This site asks an antibody to satisfy charged and polar groups while covering the nonpolar surface between them. The target, an excisionase from Hyphomonadaceae, presents a helix that mixes acids, leucines and glutamine, with more polar and charged residues in nearby loops. Every structure and binding outcome here is computed, not measured.

Target sequence: MNTMTNNSQSTDSKLRPAFATIKDWVTISGISRSKTYELLNIGDLKAVRVGGRTLIDVEAGLDWLGQQPQWNGKS

Starting antibody Fv: VH: EVQLQQSGAELVKPGASVKLSCTASGFLFFNNHIHWVKQRPEQGLEWIGRISRKFDFIKYDPKFQGKATITADTSSNTAYLQLSSLTSEDTAVYYCARLGADTYWGQGTTLTVSS VL: DIVLTQSQKFMSTSVGDRVSVTCKASQNIGNRLAWYQQKPGQSPKALIYSASNRHSGVPDRFTGSGSGTDFTLTISNVQSEDLAEYFCQQSESTLLTFGGGTKLEIK

Structure prediction before any mutation:
Amino acid sequence: MNTMTNNSQSTDSKLRPAFATIKDWVTISGISRSKTYELLNIGDLKAVRVGGRTLIDVEAGLDWLGQQPQWNGKS
Amino acid sequence: EVQLQQSGAELVKPGASVKLSCTASGFLFFNNHIHWVKQRPEQGLEWIGRISRKFDFIKYDPKFQGKATITADTSSNTAYLQLSSLTSEDTAVYYCARLGADTYWGQGTTLTVSS
Amino acid sequence: DIVLTQSQKFMSTSVGDRVSVTCKASQNIGNRLAWYQQKPGQSPKALIYSASNRHSGVPDRFTGSGSGTDFTLTISNVQSEDLAEYFCQQSESTLLTFGGGTKLEIK
Repeated sequence: MNTMTNNSQSTDSKLRPAFATIKDWVTISGISRSKTYELLNIGDLKAVRVGGRTLIDVEAGLDWLGQQPQWNGKS
Repeated sequence: EVQLQQSGAELVKPGASVKLSCTASGFLFFNNHIHWVKQRPEQGLEWIGRISRKFDFIKYDPKFQGKATITADTSSNTAYLQLSSLTSEDTAVYYCARLGADTYWGQGTTLTVSS
Repeated sequence: DIVLTQSQKFMSTSVGDRVSVTCKASQNIGNRLAWYQQKPGQSPKALIYSASNRHSGVPDRFTGSGSGTDFTLTISNVQSEDLAEYFCQQSESTLLTFGGGTKLEIK
């Protein structure tokens, strides 16, 4: 278990996989496993299949998250 | 009320550097991707890049690699665009924006590079 | 890069008319296309997201349609205040790109 430190605010990125397993994507994004598959099915998230594994394109997924409606914002 | 307030117009000489600012009110930069866009009258809109502080990553269009540096200060809710080695091609209006389902544009900053 | 082509650079119309601004993507972008309006001397204003969803406060005479590679912004019952430039923008790629714009003039 990695504890996030307050000193990790540099513009240098933490190491993060370019493609993530579903489990790791859930940890990175906070989106549940079932919701992740729903988003894959409708094309909102991108992934590749290697053998029997689904690997999420992390950069694309995070950009998609940044486009979603704000919780407290009103347009 | 949500606003993106940008710094004022700049007149600079070729070869110099400039740092433009964009301050958000009504939402937190930390939770948002902030984009920078260049506009020249005959060239339209060109995406420069975006910054995400929550996910700690920055992306640039390759055309602006080495020209543009995007930073942000979460404590002041302000993003910055630094442009280096200025030439006449950098004369433009520069916008900061939050894009997507909830979109807000700053008012733009005019940069003029002139000898 | 995903190239967005707005083939008509200038359009001229009259109040009350119906006009369509087109945008063609160089590859399939699903519904990940936005439309913006920019009036002279102003910053862009969002009209449409996800190809067909109007942003809050946008009149219902503005309609977005299309998916994949071919997209249209339709303005029905054109008003004098619709004098502006209209841009499409895609977000399918993490490298965002804009269309070249279409300037709409009102007679």

Binder residues carry the prefix H: (heavy chain) or L: (light chain), and target residues have none. Numbering is sequential along each chain.

## Candidate 1

H:D56E with H:I58L, both in CDR-H2, is predicted to be tolerated. H:Asp56 only grazes Asp12, Ser13 and Lys14, whereas glutamate rests against Lys14 and shares a backbone hydrogen bond with it. H:Leu58 adds a backbone bond to Ser13 where isoleucine has no lasting contact. The salt bridge from H:Arg50 to Glu59 is lost, perhaps cancelling these gains. The starting design remains the current lead.

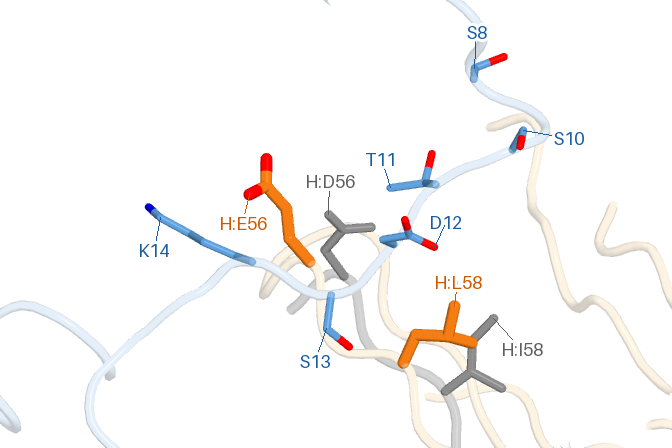
H:D56E and H:I58L near Asp12, Ser13 and Lys14, with old side chains gray, new ones orange and target residues blue. Only one of the repeated predictions is pictured each time, with dashes for its possible hydrogen bonds; some don't hold up in repeat predictions, and the text doesn't count them.

## Candidate 2

H:H33F, in CDR-H1, leaves predicted affinity about level. Histidine lies against Asp63 and Gly66, while phenylalanine covers Leu62 and Gly66 in a shifted pose. The more hydrophobic contact brings no net benefit and is not kept.

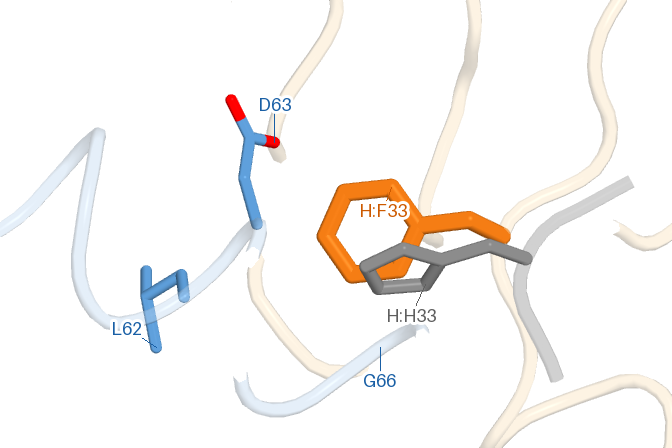
H:H33F beside Leu62, Asp63 and Gly66.

## Candidate 3

H:F27L with L:T94D scores below the current lead. H:Phe27 in CDR-H1 only brushes Gln70, but L:Thr94 in CDR-L3 sits against Glu59, Ala60 and Asp63. The variant has no reliable pose. Repulsion between the new aspartate and the two target acids is a plausible cause, though neither mutation is tested alone.

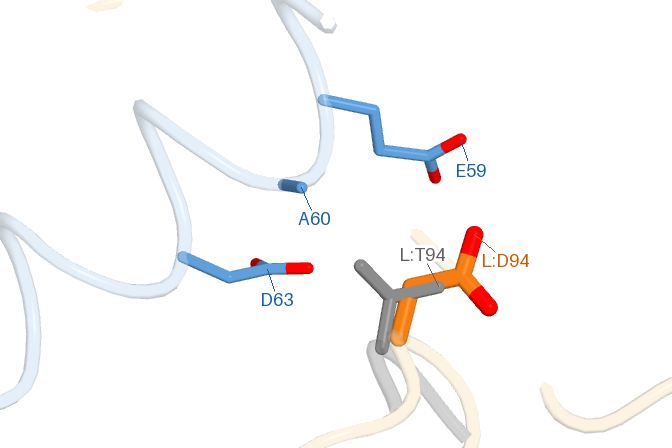
L:T94D beside Glu59, Ala60 and Asp63.

## Candidate 4

The CDR-H2 pair H:R50H and H:R53Y is predicted to be damaging. In the current lead, H:Arg50 forms salt bridges with Glu59 and Asp63, and H:Arg53 hydrogen-bonds to the Gln9 backbone. The variant cannot be placed with confidence, but a short, mostly neutral histidine seems unlikely to bridge both acids.

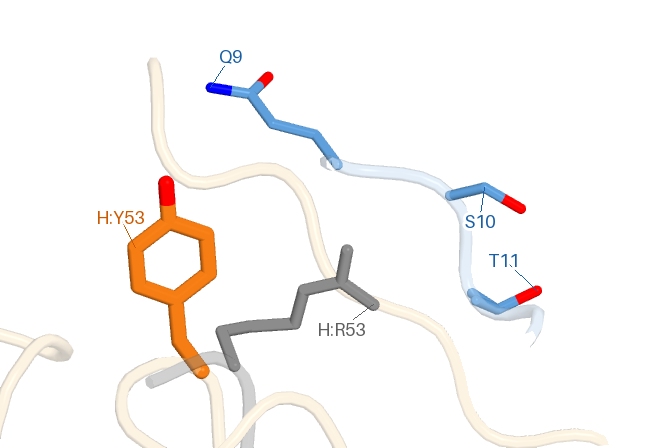
H:R53Y, overlaid on the current lead's pose, near Gln9, Ser10 and Thr11.

## Candidate 5

H:R50N with H:G100L gives a poorer predicted binder. Asparagine removes the charge facing Glu59 and Asp63, while leucine adds bulk in CDR-H3 where glycine just reaches Gln67. With no dependable pose, either change could be responsible.

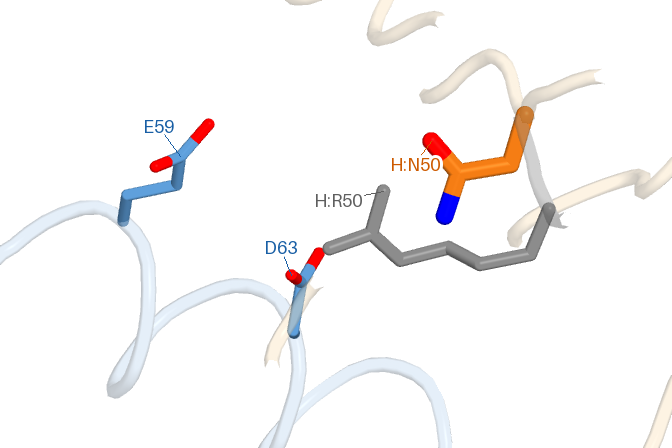
H:R50N facing Glu59 and Asp63.

## Candidate 6

Predicted affinity is lower with H:D56S and H:G100P. Both original residues touch the target only lightly, H:Asp56 around Ser13 and H:Gly100 at Gln67, so lost contacts explain little, and the new pose is uncertain. Proline may forbid a loop shape that glycine allows.

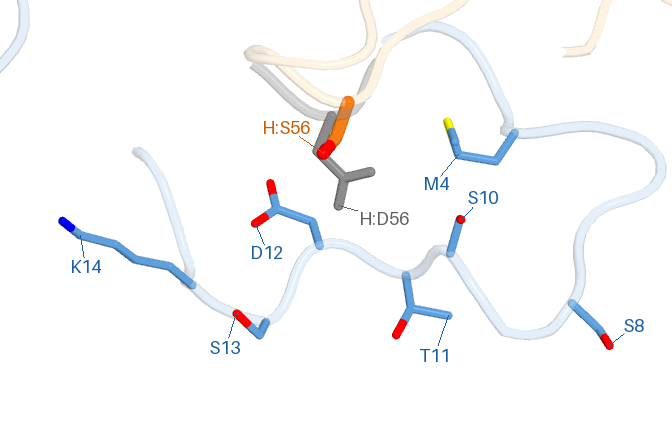
H:D56S near Asp12, Ser13 and Lys14.

## Candidate 7

With H:F57L and H:D102T, the antibody is predicted to bind more tightly. Leucine in CDR-H2 retains the phenylalanine's contact with Leu62. Threonine in CDR-H3 keeps the aspartate's hydrogen bond to the Gln70 backbone and also packs against that residue. The pose shifts, adding hydrogen bonds from H:His33 to Asp63 and from H:Tyr104 to Gln70. A smaller hydrophobe and an uncharged threonine may let the loops settle closer, but their shares cannot be separated. This becomes the current lead.

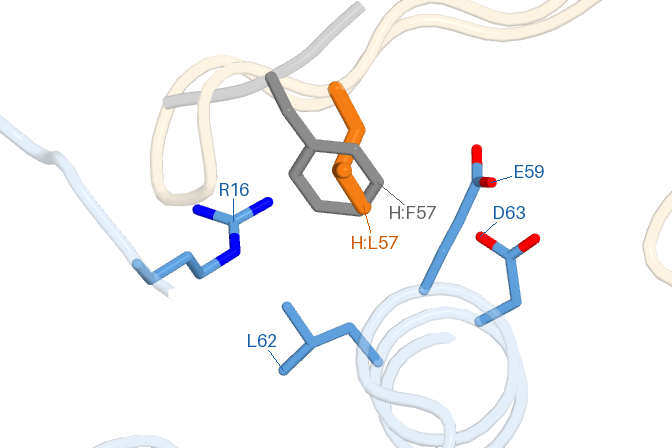
H:F57L among Arg16, Glu59, Leu62 and Asp63.

## Candidate 8

H:G100Y is predicted to be severely damaging. Glycine scarcely contacts Gln67, yet tyrosine leaves no credible pose. The position probably lacks room for a large side chain or needs glycine's backbone freedom, which also fits the leucine and proline candidates.

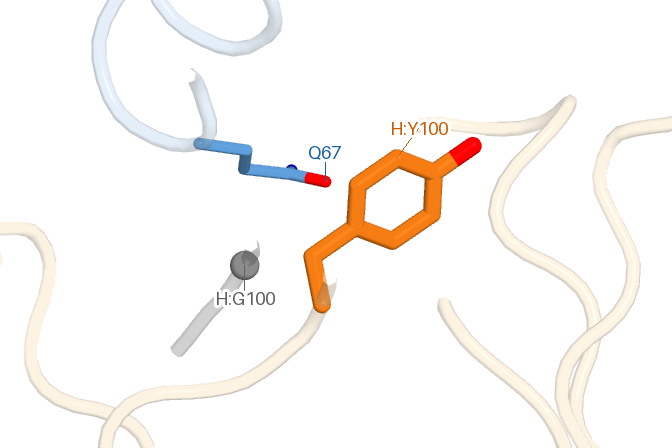
H:G100Y next to Gln67.

## Candidate 9

H:H33F, now on the background of candidate 7, is predicted to be advantageous. Histidine's hydrogen bonds to Asp63 and the Leu62 backbone disappear, but phenylalanine keeps the packing against Asp63 and Gly66 and extends it to Leu62. H:Leu57 also gains contact with Glu59. Glycine leaves an open patch on a helix that can suit a flat ring. Since the same mutation is neutral in candidate 2, its benefit appears to depend on the intervening changes. It joins the current lead.

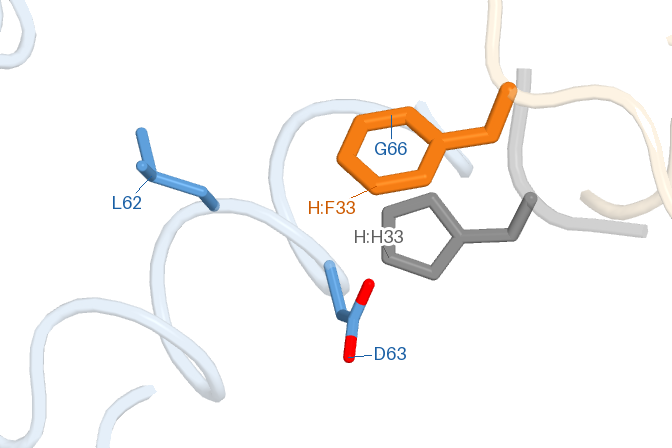
H:H33F beside Leu62, Asp63 and Gly66.

## Candidate 10

L:G30N, in CDR-L1, scores below the current lead. The pose moves, but neither residue makes a persistent contact with the target, so the contacts do not explain the loss.

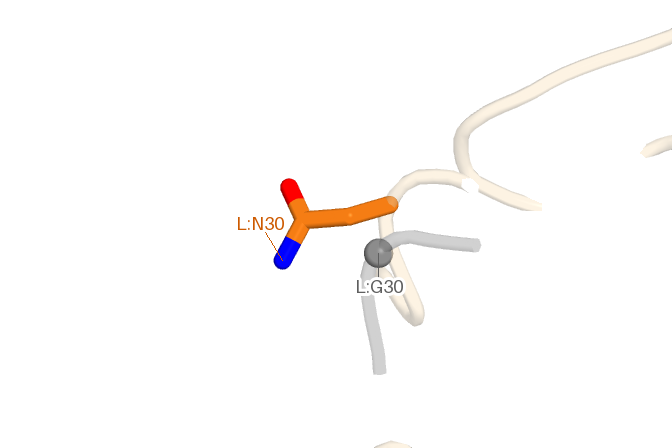
L:G30N, with no target residue close enough to draw.

## Candidate 11

H:F33Y with L:R32L makes a far poorer predicted binder. L:Arg32 in CDR-L1 forms a salt bridge with Asp44 and both touches Gly43 and hydrogen-bonds to its backbone. Leucine can supply neither polar interaction, and tyrosine adds a hydroxyl to the ring lying on the helix. No trustworthy pose emerges, and both changes may contribute.

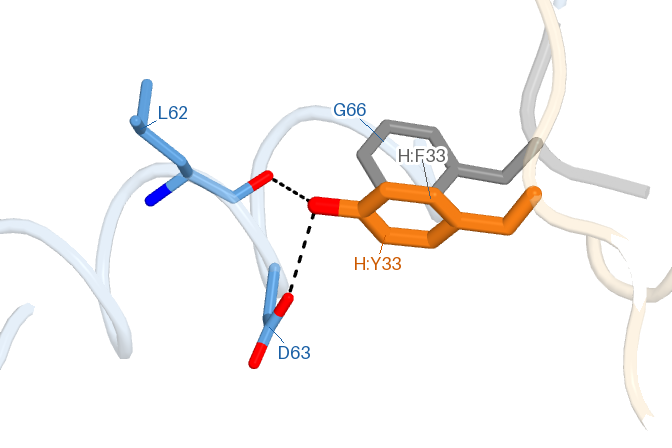
H:F33Y near Leu62, Asp63 and Gly66.

## Candidate 12

L:R32H is predicted to be tolerated. Histidine gives up the salt bridge and the Gly43 contacts but hydrogen-bonds to Asp44. It also removes a positive charge close to Lys46, which may offset those losses. The current lead keeps arginine.

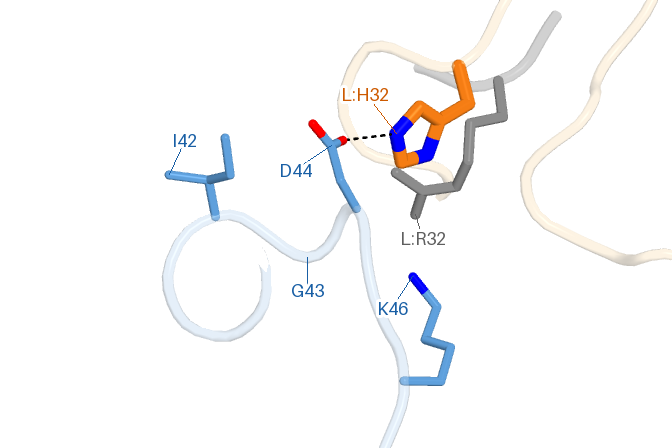
L:R32H among Ile42, Gly43, Asp44 and Lys46.

## Candidate 13

H:A101L with L:S91L scores about level with the current lead. H:Leu101 preserves alanine's backbone bond with Gln67 and its contact with Pro69. In CDR-L3, L:Leu91 trades serine's hydrogen bond to Gln67 for packing, and L:Arg32 gains a bond to the Ile42 backbone. Both positions seem to have room for leucine, but the pair is not carried forward.

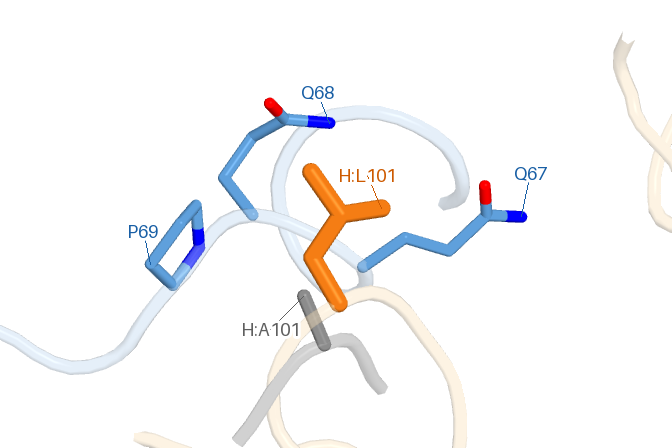
H:A101L beside Gln67, Gln68 and Pro69.

## Candidate 14

Predicted affinity is much lower with H:R50W and H:Y104K. Bulky, neutral tryptophan cannot reproduce the salt bridges to Glu59 and Asp63, and lysine replaces the CDR-H3 tyrosine that bonds to Gln70. The variant has no settled pose. Every replacement of H:Arg50 so far accompanies a loss, suggesting that its charge matters, although each comes with a second mutation.

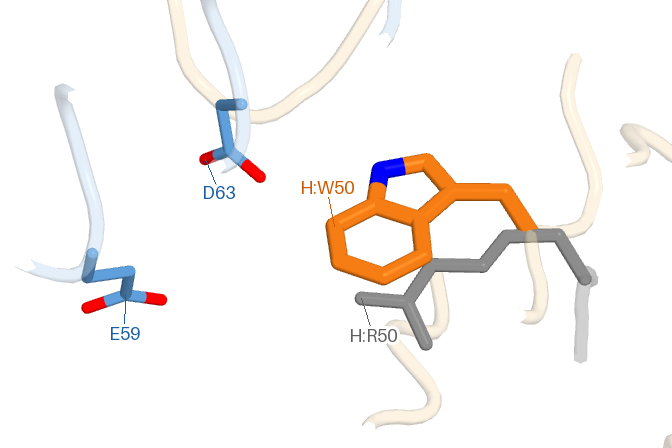
H:R50W facing Glu59 and Asp63.

## Candidate 15

With H:F33Y alone, the antibody is predicted to bind more weakly. Tyrosine keeps the packing against Leu62, Asp63 and Gly66, and adds hydrogen bonds to Asp63 and the Leu62 backbone. These may not repay the cost of stripping water from the hydroxyl. Histidine also bonds here and also trails phenylalanine on this background.

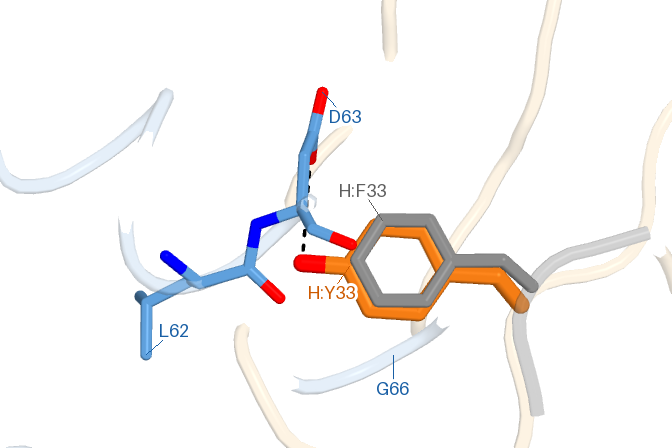
H:F33Y beside Leu62, Asp63 and Gly66.

## Candidate 16

H:I58V with L:R32L scores far below the current lead. H:Ile58 has no stable target contact, whereas L:Arg32 engages Gly43 and Asp44. The variant cannot be positioned reliably. Suspicion falls on leucine facing an acid, since it features in both large losses involving this position while polar histidine is tolerated, but L:R32L is not isolated.

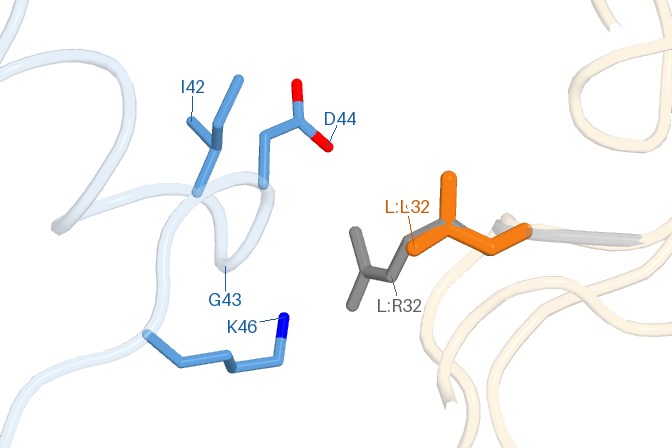
L:R32L, overlaid on the current lead's pose, near Ile42, Gly43, Asp44 and Lys46.

## Candidate 17

L:S91L with L:E92D gives a better predicted binder. Leucine again packs against Gln67 in place of serine's hydrogen bond, and L:Arg32 again reaches the Ile42 backbone. Aspartate holds glutamate's salt bridge to Lys46 with a shorter, less flexible side chain. L:S91L brings no gain alongside H:A101L, so the shorter acid or this particular pairing may matter. Both mutations enter the current lead.

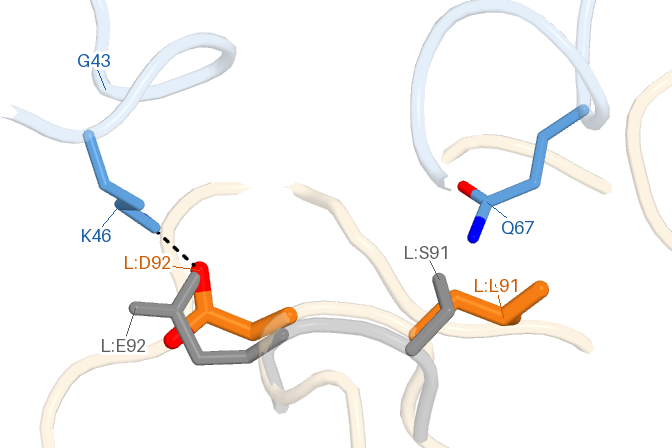
L:E92D and L:S91L with Gly43, Lys46 and Gln67.

## What the target wants

Candidate 17 is the best design overall, carrying H:H33F, H:F57L, H:D102T, L:S91L and L:E92D. Its predicted affinity is far higher than the starting design's, and its interface is modelled with moderate confidence.

Final design: VH: EVQLQQSGAELVKPGASVKLSCTASGFLFFNNFIHWVKQRPEQGLEWIGRISRKFDLIKYDPKFQGKATITADTSSNTAYLQLSSLTSEDTAVYYCARLGATTYWGQGTTLTVSS VL: DIVLTQSQKFMSTSVGDRVSVTCKASQNIGNRLAWYQQKPGQSPKALIYSASNRHSGVPDRFTGSGSGTDFTLTISNVQSEDLAEYFCQQLDSTLLTFGGGTKLEIK

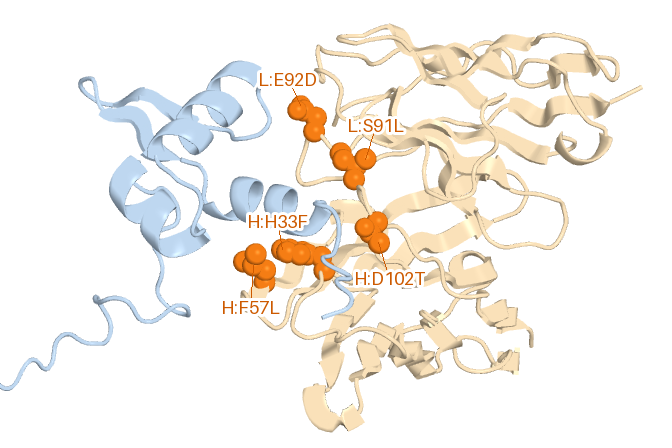
The final complex, with the target pale blue, the binder pale orange and side chains that differ from the start as orange spheres.

Along the target's helix, the predictions favor nonpolar cover: H:Phe33 over Leu62, Asp63 and Gly66, H:Leu57 against Glu59 and Leu62, and L:Leu91 against Gln67. Only the phenylalanine's benefit is isolated, and it depends on the background. They also favor a partner for each charge, with H:Arg50 for Glu59 and Asp63, L:Asp92 for Lys46, and arginine or histidine at L:32 for Asp44. The stretch from Gly66 to Gln70 is held by hydrogen bonds to its backbone from H:Arg98, H:Ala101 and H:Thr102, with H:Asn32 and H:Tyr104 also bonding to Gln70.

The predictions argue for keeping glycine at H:100 and L:30, despite little or no contact, and against tyrosine at H:33, despite its extra hydrogen bonds. On the weaker evidence of paired mutations, they also disfavor replacing H:Arg50, putting leucine at L:32, or adding an acid at L:94 beside the target's own acids.